The starting design is a 74-residue minibinder of four helices, set against an Ecp2 effector protein domain-containing protein from Xylariales.

Target sequence, possibly one domain of the protein: MQPTTLFFAAFTALVAGTTNAAAIQQPRDGARIAQFRVWSASGCSELNQGYFKVEESDVGACNNLTAYVPSPGAKSAMLEQLNYPAAEGCSLDIFTDETCSDGRRALSSLRACEDAPVEEGGDSWGSWQVLCNKPGDV

Starting binder: RSKKELEKELEEALKKIEKIAREIIEKKGGKISFEELVSAVNDALEEDEELQELMNYYRKEFLEALKEVKNASQ

Co-folded model of the target and the binder:
Amino acid sequence: MQPTTLFFAAFTALVAGTTNAAAIQQPRDGARIAQFRVWSASGCSELNQGYFKVEESDVGACNNLTAYVPSPGAKSAMLEQLNYPAAEGCSLDIFTDETCSDGRRALSSLRACEDAPVEEGGDSWGSWQVLCNKPGDV
Amino acid sequence: RSKKELEKELEEALKKIEKIAREIIEKKGGKISFEELVSAVNDALEEDEELQELMNYYRKEFLEALKEVKNASQ
């Protein structure tokens, strides 16, 4: 499909003109706090929607999940990696709303599946946030 | 690495993702939901950390591109 190839080629040229092209060539070892995966079905098995990287630059910000997961959304989530020392003093939470306000669930156990609540029959994980308390070290 | 080498490597990576997506759609005879396509692409790339990093970093752009590939296949 030639038109789709042209879109990817234009996207490639745009990315190559920024500092973000380096991310493909230079994995950020030791800069990552955690990695979690989401699925569009409960149980952390079916409809894998990919993983999300938690980096030190994300600390404190509320991060939208809904915008990055196709309908019907993220129905389950699993913490897959914790990277030390970056993860020391950090907690990672997921939320059912898009603004890190409702339905808070900690992602604290490696490979533990966290299903979105089903009390309202359609909840999905909508946002995530990492908060860190890192005392100085020498 | 030169800027030209980085651009070539990125182009090759994106073409690989596009080829994978088209093969999945063809195998399903064009009968695949968007979330199923995204899932199948992620499953196919599970062992390719570089391509997973690319999709993670440019997630919105990749979702749009995959939707266009799917729509063009109908």

Binder helices 2, 3 and 4 gather around the target strand running from Q49 to K53 and the loop bearing Y68 and P70. Helix 1, with binder Y58, E61 and F62, lies against a largely hydrophobic stretch near the target's N-terminus. All structures and changes in binding described here are computed, not measured. Each step alters the parent, meaning the best design so far.

## Step 1: positions 35, 52 and 60

The swaps are E to K at position 35, Q to R at position 52 and K to D at position 60. In the parent, E35 rests on target L47 and P72 and has a backbone hydrogen bond to Q49. Binder Q52 touches target Y51, and binder K60 touches target Y68.

The result is a large predicted loss, and the parent stays. The variant cannot be placed reliably on the target, so no contact explains the loss.

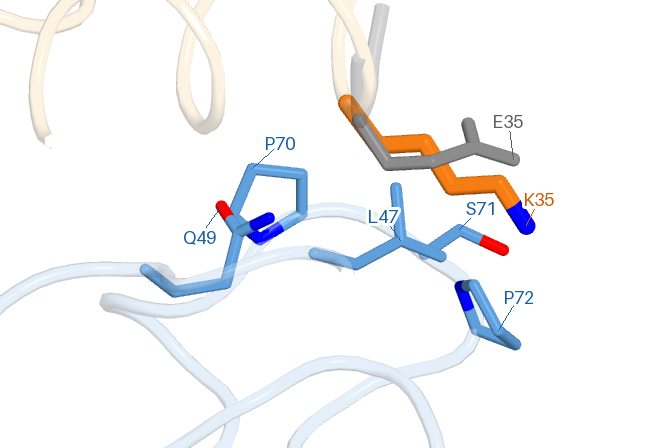
E to K at position 35 beside target L47, Q49 and P72, with the old side chain gray, the new one orange and target residues blue. The close-ups each come from a single predicted structure, whose polar contacts are dashed; the discussion ignores those that don't recur across predictions.

## Step 2: positions 49, 53 and 62

This step combines E to Q at position 49, E to F at position 53 and F to L at position 62. Binder E49 grazes target Y51, binder E53 forms salt bridges with target R32 and K53, and binder F62 leans on target F11.

Binding is predicted to weaken sharply, with no dependable bound arrangement. Removing the charge at 53 is a plausible cause, though the swaps cannot be separated.

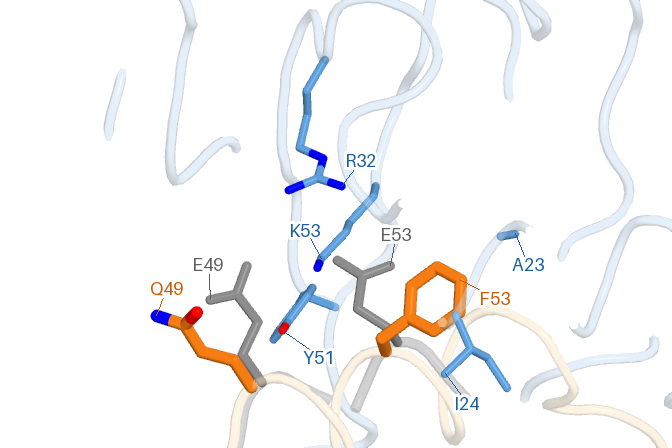
E to F at position 53 and E to Q at position 49, near target R32, Y51 and K53.

## Step 3: position 53

A single swap, E to W at position 53, replaces the acid paired with target R32 and K53.

It is computed to be unfavorable. The tryptophan keeps a backbone hydrogen bond to target Y51 and reaches target P27, but both salt bridges go. Added packing apparently cannot replace a negative charge beside two basic residues.

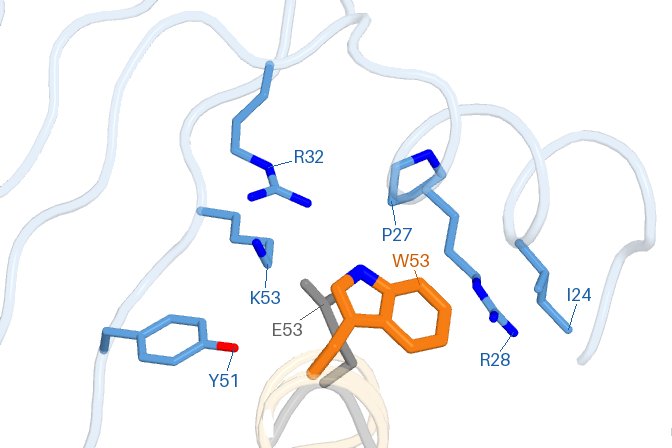
E to W at position 53, with target P27, R32, Y51 and K53.

## Step 4: position 58

Y to V at position 58 changes a binder loop residue that sits against target F11 and V15.

The variant is predicted to bind far more weakly, and its placement is uncertain. Valine may be too short to span the gap the tyrosine fills, and it has no hydroxyl.

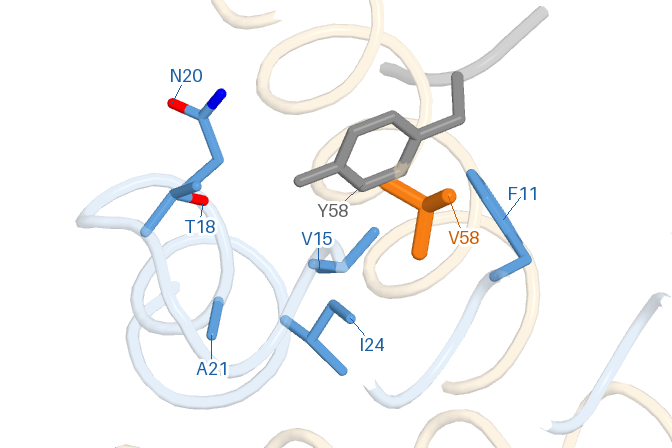
Y to V at position 58, laid onto the parent's pose near target F11, V15 and I24.

## Step 5: position 61

In helix 4, E to V at position 61 replaces a glutamate lying against target F11.

The swap is predicted to strengthen binding, and this variant becomes the parent. V61 makes no lasting target contact. The binder shifts, its E53 now pressing on target K53 and its L10 drawing back from target I24. Removing a charge from a hydrophobic surface may help, but the contacts do not establish why.

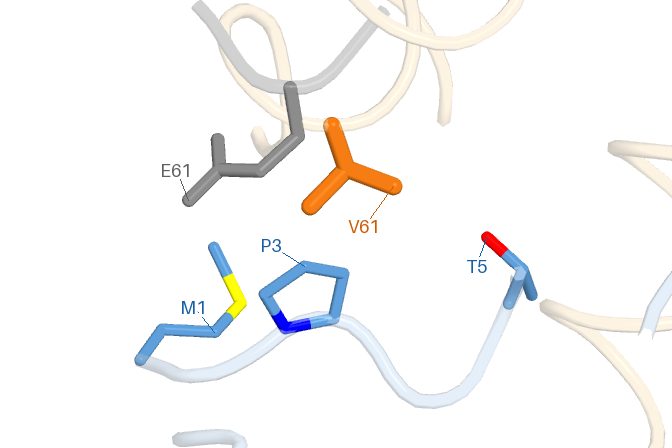
E to V at position 61, with the old binder laid onto the new pose near target M1, P3 and T5.

## Step 6: positions 10, 18 and 63

Three swaps come together: L to N at position 10, E to K at position 18 and L to K at position 63. Binder L10 brushes target I24, while E18 and L63 rest on target F7 and Y68, respectively.

A large predicted loss follows. In a shifted pose, binder N10 hydrogen-bonds to target A21 and Q25, binder K18 has no stable partner, and binder K63 trades its packing for a hydrogen bond to the backbone of target A67. The new polar contacts may be poor compensation for two lost leucines.

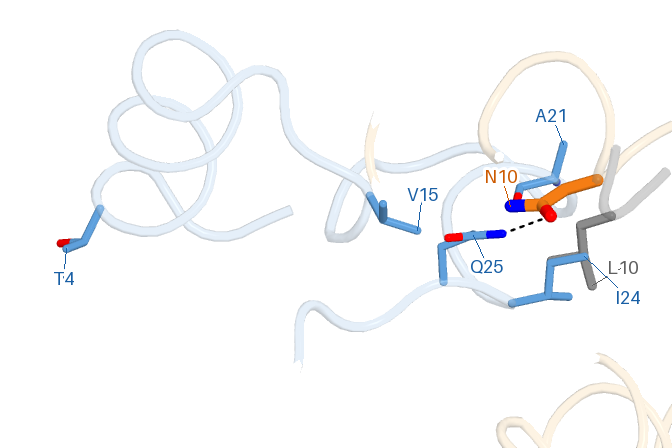
L to N at position 10, beside target A21, I24 and Q25.

## Step 7: positions 35, 53 and 56

Here the swaps are E to V at position 35, E to D at position 53 and N to S at position 56. The parent's E35 touches target L47 and P72, its E53 has a salt bridge to target R32, and its N56 lies on target G50 and Y51, hydrogen-bonding to the latter's backbone.

The set is computed to be favorable, and all three swaps join V61 in the new parent. Binder V35 nestles against target P70 and P72. Binder D53 pairs with both target R32 and K53 and adds a hydrogen bond to Y51, while binder S56 bonds to the backbone of target Y51 and K53. Valine plausibly suits the prolines, and shorter polar side chains may fit the strand more closely, but no swap can be credited alone.

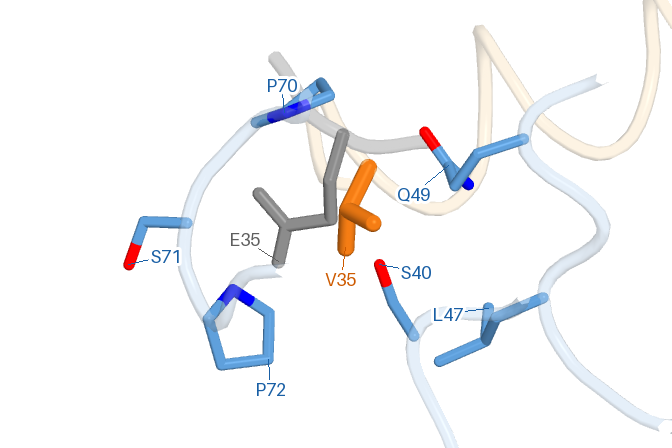
E to V at position 35, among target L47, Q49, P70 and P72.

## Step 8: position 7

E to Y at position 7 alters a helix 1 residue that only skims target V15.

Predicted binding is essentially unchanged, so the parent is kept. The tyrosine settles on target I24, but extra packing here seems to count for little.

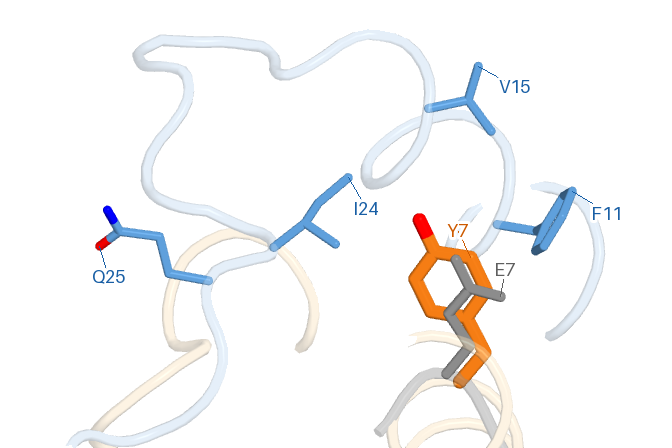
E to Y at position 7, near target V15, I24 and Q25.

## Step 9: position 59

The swap is R to Q at position 59. The arginine hydrogen-bonds to the backbone of target Q49 and Y51 and lies against target F52 and Y68.

This is predicted to weaken binding greatly. The glutamine bonds to the backbone of target Q49 and Y68 but gives up the aromatic packing. The binder moves, and its D53 and S56 each lose a contact with target Y51. Arginine's length and multiple hydrogen-bond donors probably let it hold strand and rings together.

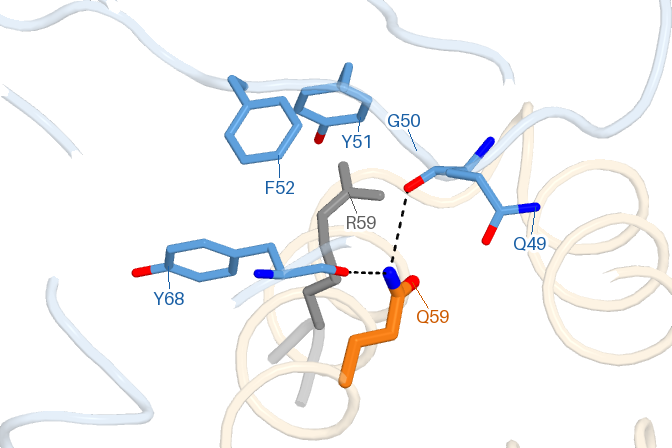
R to Q at position 59, with target Q49, Y51, F52 and Y68.

## Step 10: position 68

E to D at position 68 shortens a helix 4 side chain with no regular target contact.

The swap is computed to be neutral and is not retained. The aspartate also stays clear of the target, which likely explains the lack of effect.

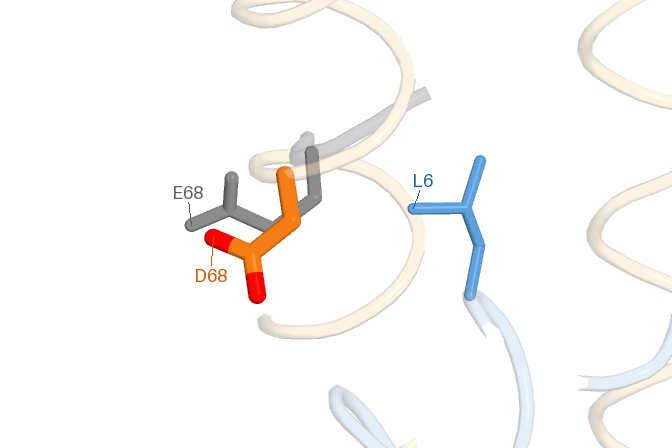
E to D at position 68, shown with target L6.

## Step 11: positions 3, 59 and 65

This step makes K to M at position 3, R to P at position 59 and A to M at position 65. Binder K3 touches target Q25, binder R59 spans the target strand and Y68, and binder A65 has no steady partner.

The variant is predicted to bind more weakly. Its M3 meets target Q26, its M65 remains unengaged, and its P59 keeps only target Y68. As the pose shifts, binder S56 loses both hydrogen bonds to the strand. Proline cannot donate the bonds arginine makes, so it is the likeliest contributor.

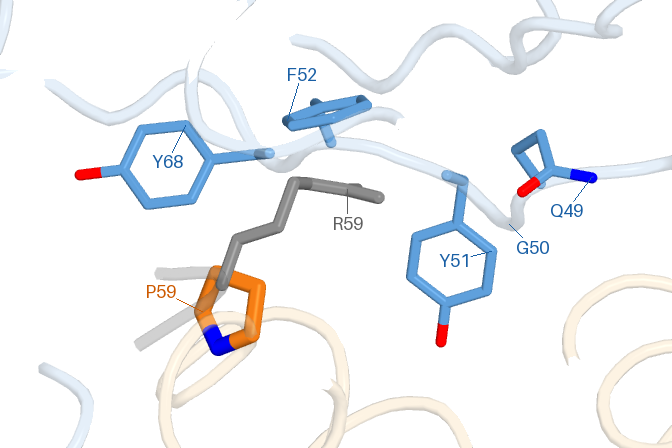
R to P at position 59, beside target Q49, Y51, F52 and Y68.

## Step 12: position 63

L to V at position 63 trims a side chain seated on target Y68 and P70.

The outcome is a predicted loss. Valine only just reaches target Y68 and no longer meets P70, suggesting that this site needs length as well as hydrophobicity.

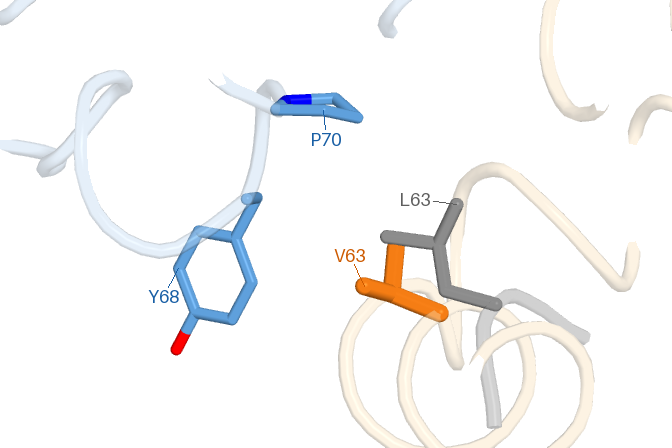
L to V at position 63, next to target Y68 and P70.

## Step 13: position 49

E to Y at position 49 changes a residue linked to target Y51 by a backbone hydrogen bond.

Binding is predicted to stay about level, and the parent stands. The bond survives, presumably because it does not depend on this side chain. Binder Y57 loses its contacts with target K53 and E55 at no evident net cost.

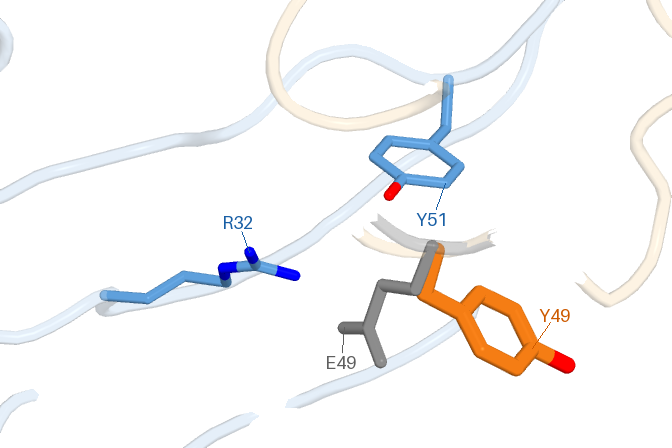
E to Y at position 49, near target R32 and Y51.

## Step 14: positions 1, 58 and 68

The swaps are R to A at position 1, Y to F at position 58 and E to R at position 68. Binder R1 sits near the like-charged target R28, and binder E68 is off the interface. In this parent, Y58 rests on target I24 and hydrogen-bonds to its backbone.

Together they are computed to be unfavorable. Binder F58 lies against target F11, L14 and V15 instead, while the other two new residues make no lasting contact. Loss of the tyrosine hydroxyl may matter, although this step does not isolate it.

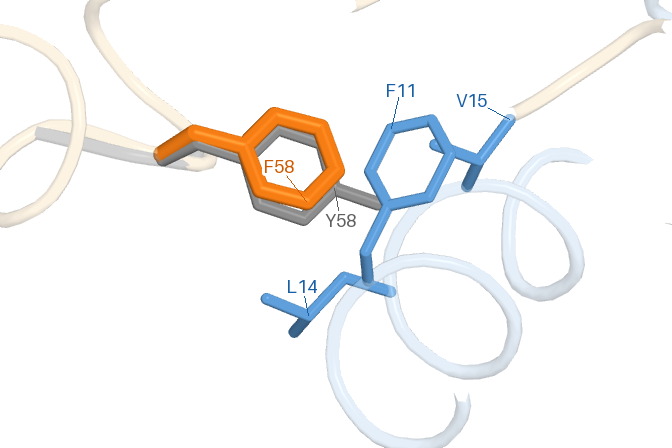
Y to F at position 58, with the old binder laid onto the new pose near target F11, L14 and V15.

## Step 15: positions 3, 42 and 59

K to N at position 3 comes with N to T at position 42 and R to I at position 59. The old residues touch, in order, target Q25, target G50, and the site formed by target Q49, Y51, F52 and Y68.

The predicted loss is large, and no trustworthy pose emerges. Isoleucine's side chain cannot hydrogen-bond to the strand, which fits the pattern at 59, though the other swaps may contribute.

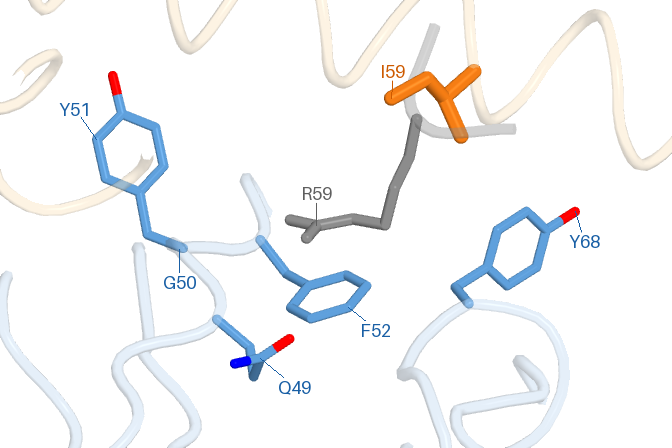
R to I at position 59, laid onto the parent's pose beside target Q49, Y51, F52 and Y68.

## Step 16: positions 15, 18 and 53

This step joins K to R at position 15, E to L at position 18 and D to T at position 53. Binder K15 has no steady contact, binder E18 touches target P3 and F7, and binder D53 engages target R32, K53 and Y51.

The variant is predicted to bind much more weakly. Its R15 stays unengaged, its L18 keeps only target F7, and its T53 retains just the backbone bond to target Y51. The pose shifts, and binder S56 loses its strand hydrogen bonds. The missing acid is the likely cause, since every neutral replacement at 53 accompanies a predicted loss.

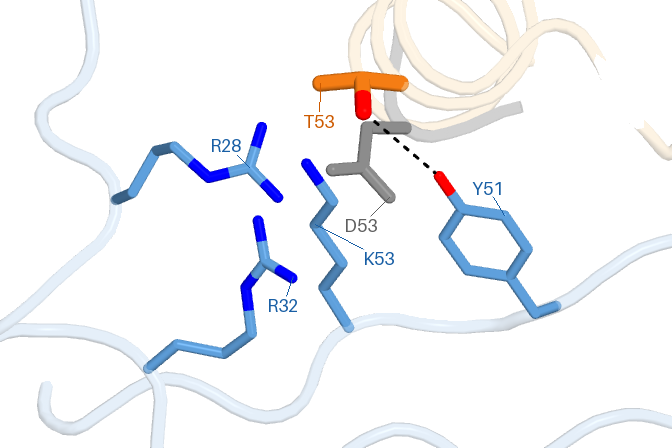
D to T at position 53, with target R32, Y51 and K53.

## The resulting design

The best design is the parent formed in step 7: RSKKELEKELEEALKKIEKIAREIIEKKGGKISFVELVSAVNDALEEDEELQDLMSYYRKVFLEALKEVKNASQ

It carries E to V at position 35, E to D at position 53, N to S at position 56 and E to V at position 61. It is predicted to bind far more tightly than the start, and its interface is modelled with confidence.

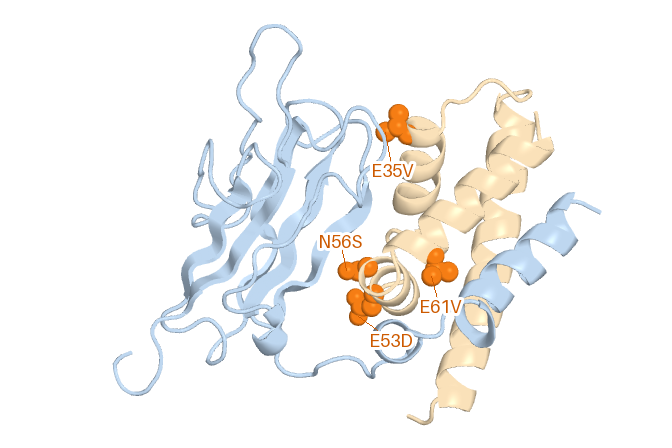
The whole final complex, with the target pale blue, the binder pale orange and side chains that differ from the start as orange spheres.

## What this target wants

The predictions favor a binder anchored on the target strand from Q49 to K53. The clearest preferences are arginine at binder position 59, bonding to that backbone while lying against target F52 and Y68, and an acid at binder position 53, facing target R32 and K53. Aspartate there is favored as part of a set with a small hydrogen-bonding serine at 56 and a nonpolar valine at 35, beside target P70 and P72.

The predictions also favor leucine's reach at binder position 63, tyrosine at 58, and valine over glutamate at 61. The single swaps tried at binder positions 7, 49 and 68 make little computed difference. The changes to avoid, on these predictions, are replacing the binder's R59, neutralizing position 53, and shortening the side chain at 58 or 63.